A minibinder against an archaeal 16S rRNA aminocarboxypropyltransferase

The binder covers a stretch of this archaeal enzyme, 16S rRNA aminocarboxypropyltransferase, where helices run alongside loops. The surface mixes aromatic and aliphatic side chains with polar and charged ones, and an 82-residue helical minibinder lies across it. All structures and binding outcomes here are computed, and none comes from an assay.

The target sequence: MKGAPYPVILHLSQDDPKKCSARKMARMGKARLITRMEQLPYGSILLDPFSGTALSPADRELFLHRGIVAVDCSWKEAESVFDSFRDRHRMQGRTLPMLLASNPTKFGRWGELSTLEALAAAYFILGERETASDMLSIYTWGVRFLETNIEPLEAYAGCRDSAEVVKVQHEFI

The starting binder: QSVLDEFDFDRFSRLAQSKNPRARRYLIYILASIYSYIQSEEEARELMAFLRENFSPKEREEFRRLLRGYDGKFDWDEFEEQ

In silico complex, binder last:
């Protein structure tokens, strides 16, 4: 068994198709791509940068039961999009802790992860290291993401809950 | 624009001064990744000066080990003999 639930990506962005990590993940069988809010699973974890709750290992049971969703949209749209559907689909918002982007567009920026990097980080923290590595393998720079961030990722993955992730994060920012 | 201008060197300094060895190792990995994108000798020298100022020879050797496709932009052996 590959273990983890399949991630869902709500793709709202109009990025260059050749450079869209969400589309490549779907084409390579690493994620399910949806384009309409009505397709969102109910009660899933939502990677939500506006959430007040950091993703942590305490979310593993919820993740295994309900899966996880990432949203691929422009930052100008993001706040209204997240407000619009979180309540409607009863989603459990979680913010990723600080990590350094390795994708070519945002290299060197903390917190500005591609959809691929965000999902891989989430899976790693949730105890699915092999799935995280497999996702990242579709790009050369994806391997660099894991290598560069291995110390904070292992520290976050070793935390008990969200409060501990936030505390540990301070050691790496 | 310079690759180095994209980075927060105040945060790098905080990581370099951390008593947590995992935080210092994180910075070493970050700097190794940055080095792979540097295209000028001036930027390479600036990065190496930061390494010399903030890391032990052993830590700098770990940085060297992480370099991908080392291309000779900088005379590593001469740098370490200072």
């Amino acid at each position: 068994m590959k273990g983890a639930p399949y991630p869902v990506i709500l793709h709202l962005s109009q990025d260059d198709p050749k450079k869209c990590s969400a589309r490549k993940m779907a084409r390579m069988g690493k994620a399910r791509l949806i384009t309409r809010m009505e397709q969102l699973p109910y009660g899933s974890i939502l990677l939500d940068p506006f959430s007040g709750t950091a993703l942590s290992p305490a979310d593993r049971e919820l993740f295994l039961h309900r899966g996880i969703v990432a949203v691929d949209c422009s930052w100008k749209e993001a706040e209204s999009v997240f407000d619009s559907f979180r309540d409607r689909h009863r989603m459990q918002g979680r913010t990723l802790p600080m990590l350094l982007a390795s994708n070519p567009t945002k290299f060197g920026r903390w917190g500005e992860l591609s959809t691929l990097e965000a999902l891989a980080a989430a899976y790693f923290i949730l105890g699915e290291r092999e799935t995280a590595s497999d996702m990242l393998s579709i790009y050369t720079w994806g391997v660099r993401f894991l290598e560069t961030n291995i110390e904070p990722l292992e520290a976050y993955a070793g935390c008990r809950d969200s409060a501990e992730v936030v505390k540990v994060q301070h050691e790496f920012i | 624009q310079s690759v180095l201008d994209e980075f927060d060197f105040d945060r790098f300094s905080r990581l370099a001064q951390s008593k947590n060895p995992r935080a210092r190792r994180y910075l070493i990995y970050i700097l190794a990744s940055i080095y792979s994108y540097i295209q000028s000798e001036e930027e390479a020298r600036e990065l190496m000066a930061f390494l010399r100022e903030n890391f032990s020879p052993k830590e700098r050797e770990e940085f060297r080990r992480l370099l991908r496709g080392y291309d000779g932009k900088f005379d590593w052996d001469e740098f370490e003999e200072q």

At the outset, the binder's second helix faces the target from Thr148 to Pro152 and also reaches its Leu100, Phe107, Trp110 and Phe172. Each round makes one or two replacements in the reference, the best design so far, and only an improvement is carried forward.

Round 1 tries Asn20His/Tyr29Arg, and the variant's predicted grip on the target is tighter than before. In a binder loop, His20 rests against the target's Glu171, which asparagine only grazed. On the second helix, Arg29 keeps tyrosine's contacts with the target's Thr148 and Ile150 and adds a hydrogen bond to the Glu147 backbone. The binder's Arg22 also switches its salt bridge from Glu151 to Glu171. Either replacement could be responsible, and both enter the reference.

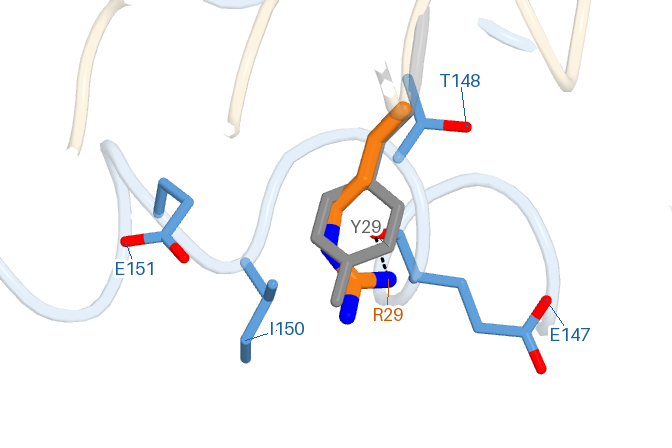
Tyr29Arg near the target's Glu147, Thr148, Ile150 and Glu151, with the old side chain gray, the new one orange and target residues blue. These views use one predicted model apiece and draw its polar contacts as dashes; the description keeps to bonds found in a majority of the models.

In round 2, Tyr26Ile severely undermines the modelled interaction. From the second helix, tyrosine hydrogen-bonds to the target's Asn149 and Leu100 backbone while touching Trp110, Thr148, Pro152 and Phe172. With isoleucine, the binder cannot be placed reliably. A short, branched side chain probably cannot span this site, and it offers no hydrogen bonds.

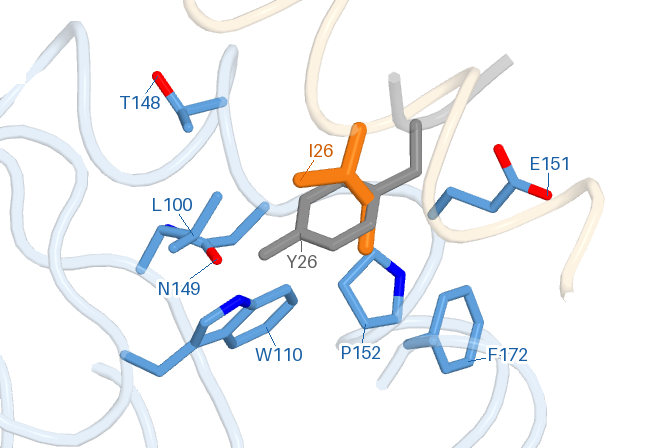
Tyr26Ile among the target's Leu100, Trp110, Asn149, Pro152 and Phe172.

Round 3 examines His20Arg, and predicted binding is on a par with the reference. Arginine keeps the loop's contact with the target's Glu171 and adds a salt bridge. That brings no evident benefit, perhaps because the binder's Arg22 already pairs with this glutamate, so histidine stays.

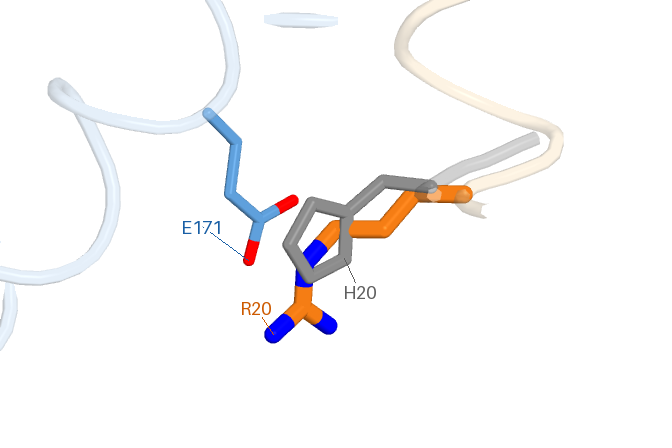
His20Arg beside the target's Glu171.

With Arg11Leu in round 4, the computed grip is looser than before. On the first helix, leucine touches the target's Trp110 and Ile173 just as arginine does, but the binder's Ile30 loses contact with Trp110. Arginine's long, charged side chain may suit the tryptophan ring better, though the contacts do not establish this.

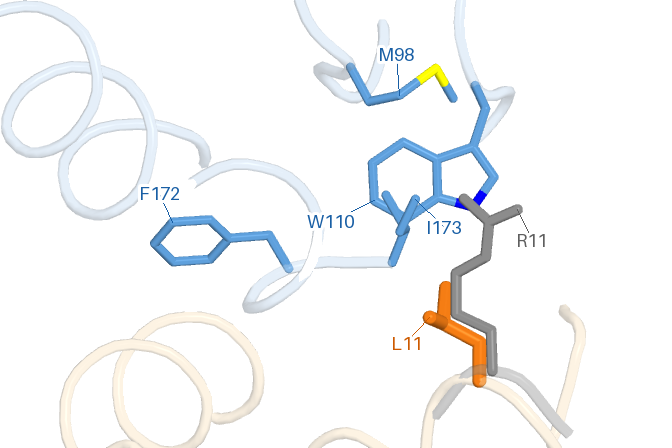
Arg11Leu near the target's Met98, Trp110, Phe172 and Ile173.

Round 5 brings Phe7His, which is predicted to reinforce the interaction. Phenylalanine on the first helix lies against the target's Phe107 and Gly108, whereas the more polar histidine finds no lasting partner. The binder repositions, bringing its Phe74 against the target's Arg144 and its Glu78 against Tyr139, with a hydrogen bond to the Thr140 backbone. The gain seems to come from this new seating, and His7 joins the reference.

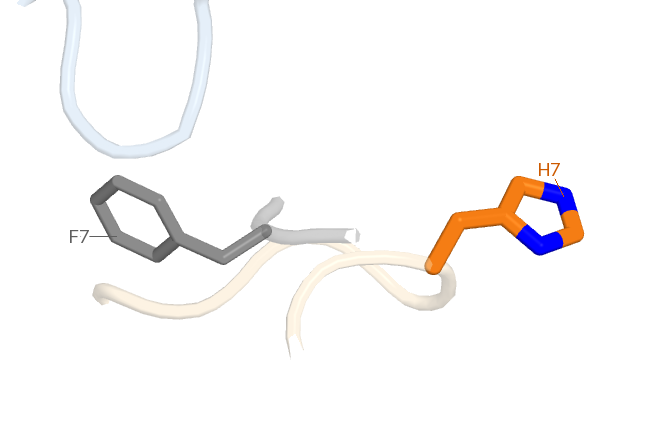
Phe7His, with the old binder laid onto the new pose and no target residue close enough to draw.

Round 6 tests Arg22Val/Phe79Met, and the result is a large loss in predicted binding. In the reference, Arg22 on the second helix pairs with the target's Glu171 and touches Phe172, while Phe79 on the fifth helix meets the target's Asn103, Pro104 and Trp141. The variant has no dependable binding arrangement. A long polar side chain and an aromatic ring go at once, so the blame cannot be assigned.

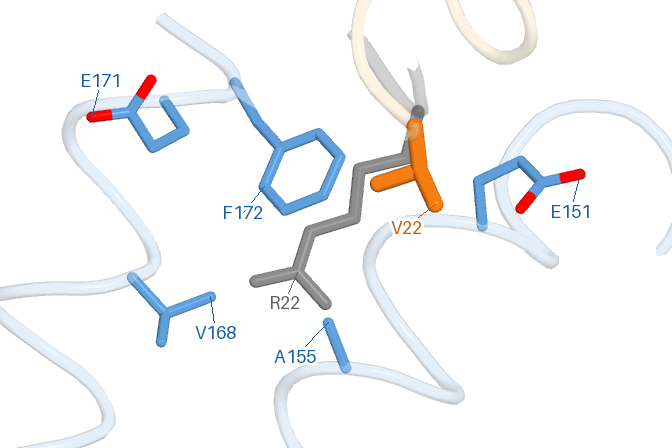
Arg22Val near the target's Glu151, Ala155, Glu171 and Phe172.

In round 7, the Leu15Phe/Arg29Gln variant's expected grip is far looser. Leu15, on the first helix, had touched the target's Phe172, and Arg29 had reached the target's Glu147 backbone across Thr148 and Ile150. No convincing complex emerges. Phenylalanine may crowd its neighbors, or the shorter, neutral glutamine may fall short, but this pair cannot tell us which.

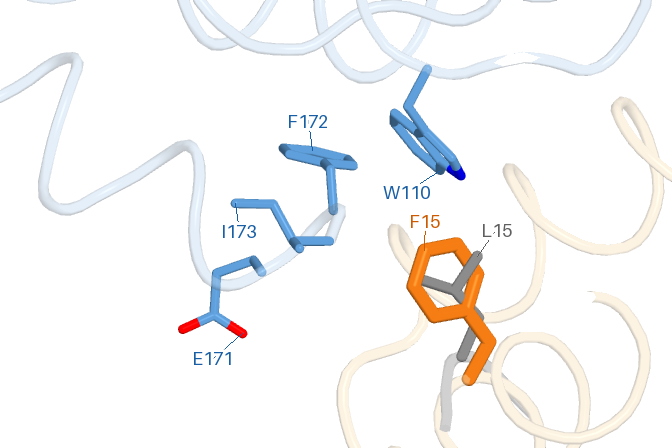
Leu15Phe near the target's Trp110, Glu171, Phe172 and Ile173.

Gln82Met, in round 8, leaves the modelled interaction essentially undisturbed. At the binder's tip, glutamine touches the target's Tyr139 and Trp141. Methionine keeps Tyr139, trades Trp141 for Leu116, and hydrogen-bonds through its backbone to Ser114, while the binder's Phe74 leaves Arg144. These exchanges seem to cancel, and glutamine is retained.

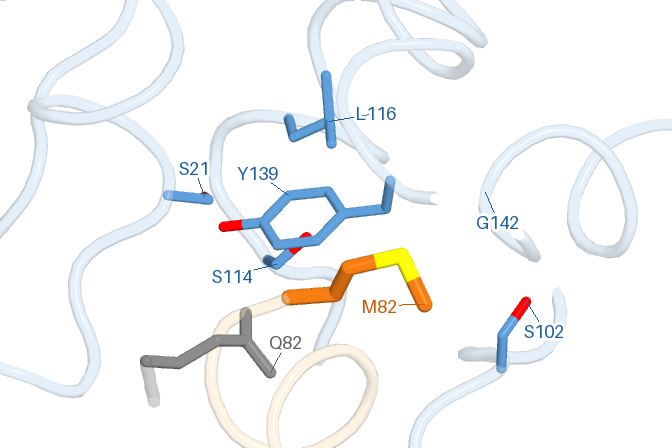
Gln82Met near the target's Ser114, Leu116 and Tyr139, with the old binder laid onto the new pose.

For Phe74Met in round 9, computed binding roughly matches the reference. Methionine preserves this binder loop's contacts with the target's Trp141 and Arg144 and adds Phe107, while the binder's Glu78 loses some contact with Thr140. A flexible hydrophobic side chain apparently can stand in for the ring, but with no gain it is not kept.

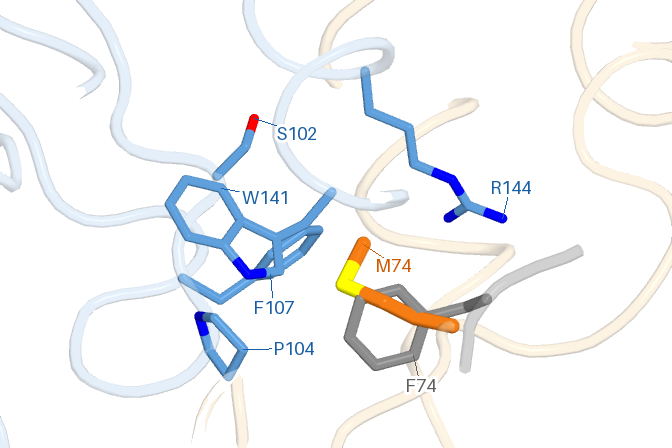
Phe74Met beside the target's Phe107, Trp141 and Arg144.

Round 10 tries Arg22Gln, and the predicted grip is no tighter or looser than before. Glutamine still touches the target's Phe172 but gives up the salt bridge to Glu171. That charge pair therefore looks dispensable, and its loss alone is unlikely to explain round 6.

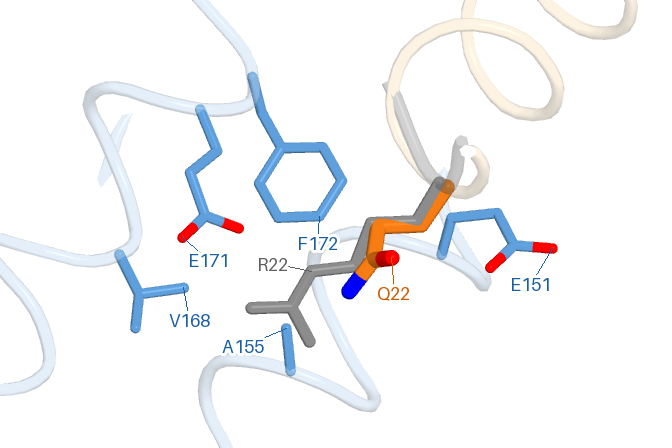
Arg22Gln near the target's Glu151, Ala155, Glu171 and Phe172.

In round 11, Tyr37Asn leaves the computed interaction about as it was. On the second helix, the smaller asparagine retains the target's Phe107 but no longer reaches Arg144, and the binder's Ser33 loses a hydrogen bond to Thr148. These contacts seem to contribute little in this reference, which keeps its tyrosine.

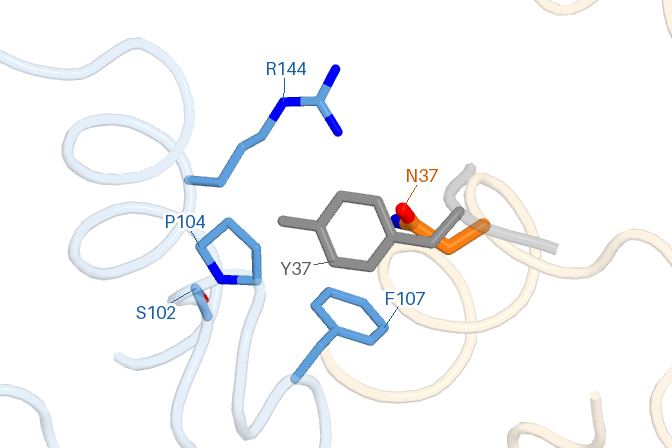
Tyr37Asn near the target's Ser102, Pro104, Phe107 and Arg144.

Round 12 examines Tyr26Leu, and predicted binding falls far below the reference. Tyrosine had linked the target's Leu100 backbone and Asn149 while lying against Thr148, Glu151, Pro152 and Phe172. Leucine, like isoleucine, yields no trustworthy placement. Hydrophobicity alone appears insufficient here without a ring's breadth or a hydrogen-bonding group.

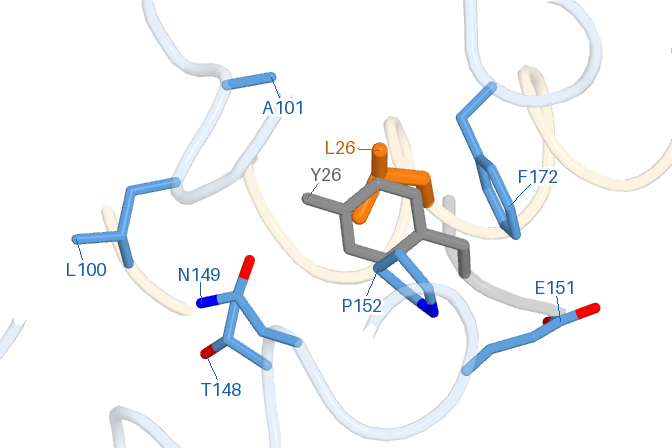
Tyr26Leu among the target's Leu100, Thr148, Asn149, Pro152 and Phe172.

With Glu81Lys/Gln82Met in round 13, the expected grip is about the same. Glu81, on the fifth helix, had only brushed the target's Cys20, and Gln82 had touched Tyr139 and Trp141. Neither new residue stays in contact. The binder's Phe74 also loses Arg144, and its Glu78 loses Tyr139 and the Thr140 backbone bond, which suggests that those contacts do not by themselves explain round 5.

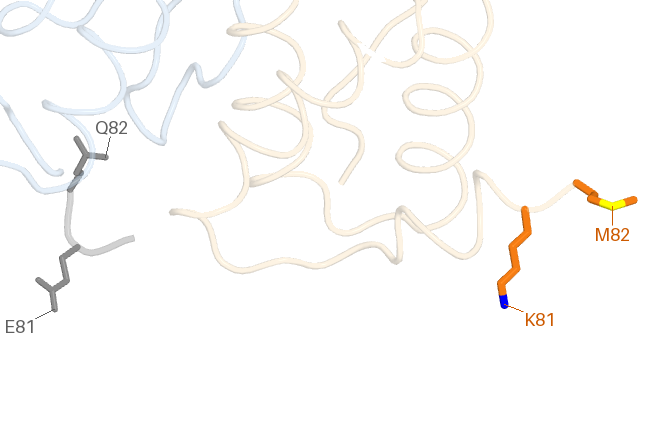
Glu81Lys/Gln82Met, with the old binder laid onto the new pose and no target residue near enough to draw.

Glu78Ala, in round 14, does little to the predicted interaction. From the fifth helix, glutamate touches the target's Tyr139 and hydrogen-bonds to both the side chain and backbone of Thr140. Alanine does none of this. Such bonds may be worth little when water can satisfy the same groups.

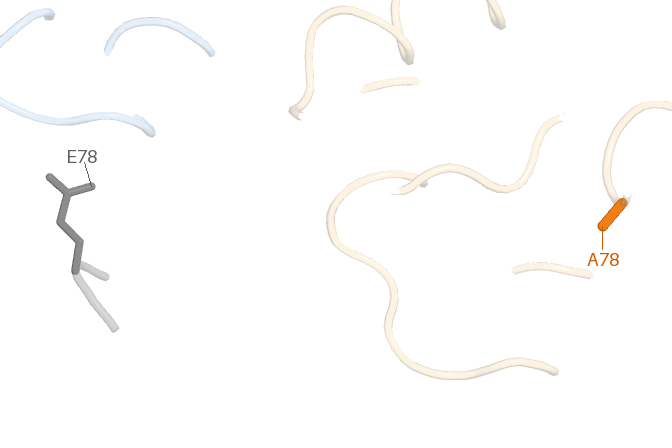
Glu78Ala, with the old binder laid onto the new pose and no target residue in drawing range.

Round 15 tests Phe74Met/Gln82Leu, and modelled binding is level with the reference. This time Met74 loses the target's Trp141 and only skims Arg144. Leu82 keeps the target's Tyr139 and Trp141, adds Pro104, and forms a backbone-to-backbone hydrogen bond with Lys18. This end of the binder again looks tolerant, and neither replacement is adopted.

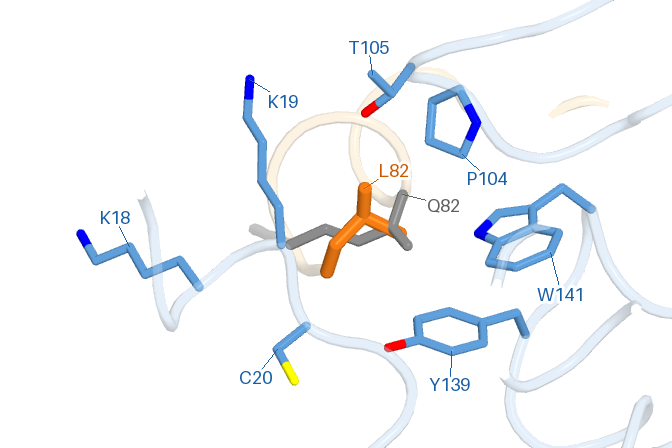
Gln82Leu near the target's Lys18, Pro104, Tyr139 and Trp141.

In round 16, the Tyr26Trp variant's predicted grip is tighter than before. Tryptophan gives up tyrosine's hydrogen bond to the target's Leu100 backbone, forms one to the Thr148 backbone, and keeps the one to Asn149. Its larger ring lies against Leu99 and Leu100 as well as Glu151, Pro152 and Phe172. Elsewhere, the binder's Asp8 and Phe12 engage the target's Trp110 and its Phe79 reaches Ser102, while its Tyr37 leaves Phe107. A broad ring with a hydrogen-bond donor plausibly supplies what leucine and isoleucine lack, and Trp26 enters the reference.

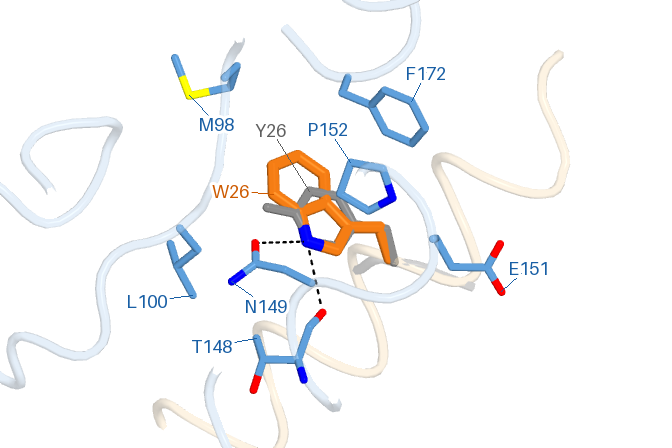
Tyr26Trp among the target's Leu100, Thr148, Asn149, Pro152 and Phe172.

Round 17 brings Tyr37Arg, which undermines the computed interaction. Tyrosine now touches the target's Pro104 and hydrogen-bonds to the Ser102 backbone, and arginine does both. Farther away, the binder's Gln82 gains Tyr139, but its Val3 and Asp8 lose their bonds to the target's Arg109, and Asp8 also releases Trp110. Since asparagine was tolerated in an earlier reference, the added charge may matter more than the missing ring.

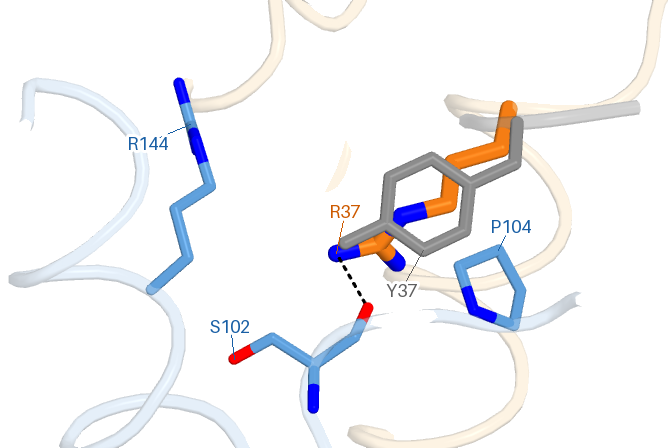
Tyr37Arg near the target's Ser102, Pro104 and Arg144.

Round 18 examines Phe79Tyr, and the result is a loss in predicted binding. Phenylalanine sits among the target's Ser102, Asn103, Pro104 and Trp141, but tyrosine holds none of them. The binder's Val3, Ile34 and Tyr37 move against the target's Phe107, giving up Val3's bond to Arg109 and Tyr37's contact with Pro104, and its Trp26 loses Leu100. The extra hydroxyl probably does not fit.

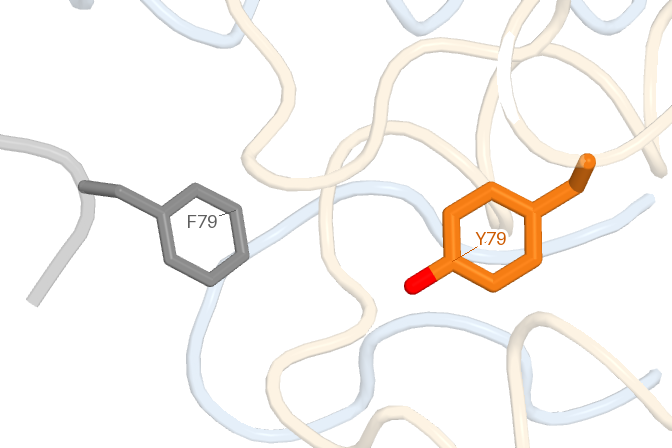
Phe79Tyr, with the old binder laid onto the new pose and no target residue close enough to show.

The best design is the one from round 16, carrying Phe7His/Asn20His/Tyr26Trp/Tyr29Arg. It is predicted to bind far better than the start, with a confidently modelled interface.

Its sequence: QSVLDEHDFDRFSRLAQSKHPRARRWLIRILASIYSYIQSEEEARELMAFLRENFSPKEREEFRRLLRGYDGKFDWDEFEEQ

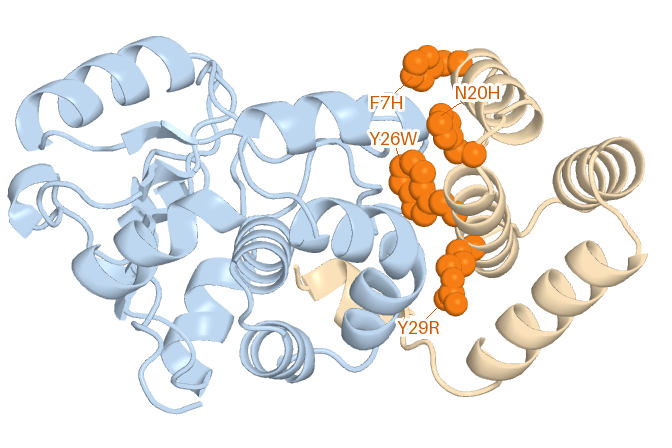
The final complex, with the target pale blue, the binder pale orange and side chains that differ from the start as orange spheres.

Above all, the predictions favor a large aromatic side chain with a hydrogen-bond donor at binder position 26, between the target's Leu100, Asn149, Pro152 and Phe172. Tryptophan does best, and leucine and isoleucine are to be avoided. They also favor Phe79 over tyrosine beside the target's Pro104 and Trp141, Arg11 over leucine beside Trp110, and Tyr37 over arginine near Ser102. At position 7 they prefer histidine to phenylalanine, apparently because the binder seats differently.

His20 and Arg29 are supported as a pair, while Arg22Val/Phe79Met and Leu15Phe/Arg29Gln are strongly disfavored as pairs. Binder positions 74, 78, 81 and 82 accept the replacements tried, and adding or removing a salt bridge to the target's Glu171 makes little predicted difference. In these models, the target rewards well-fitted aromatic side chains at 26 and 79 more than extra polar contacts around them.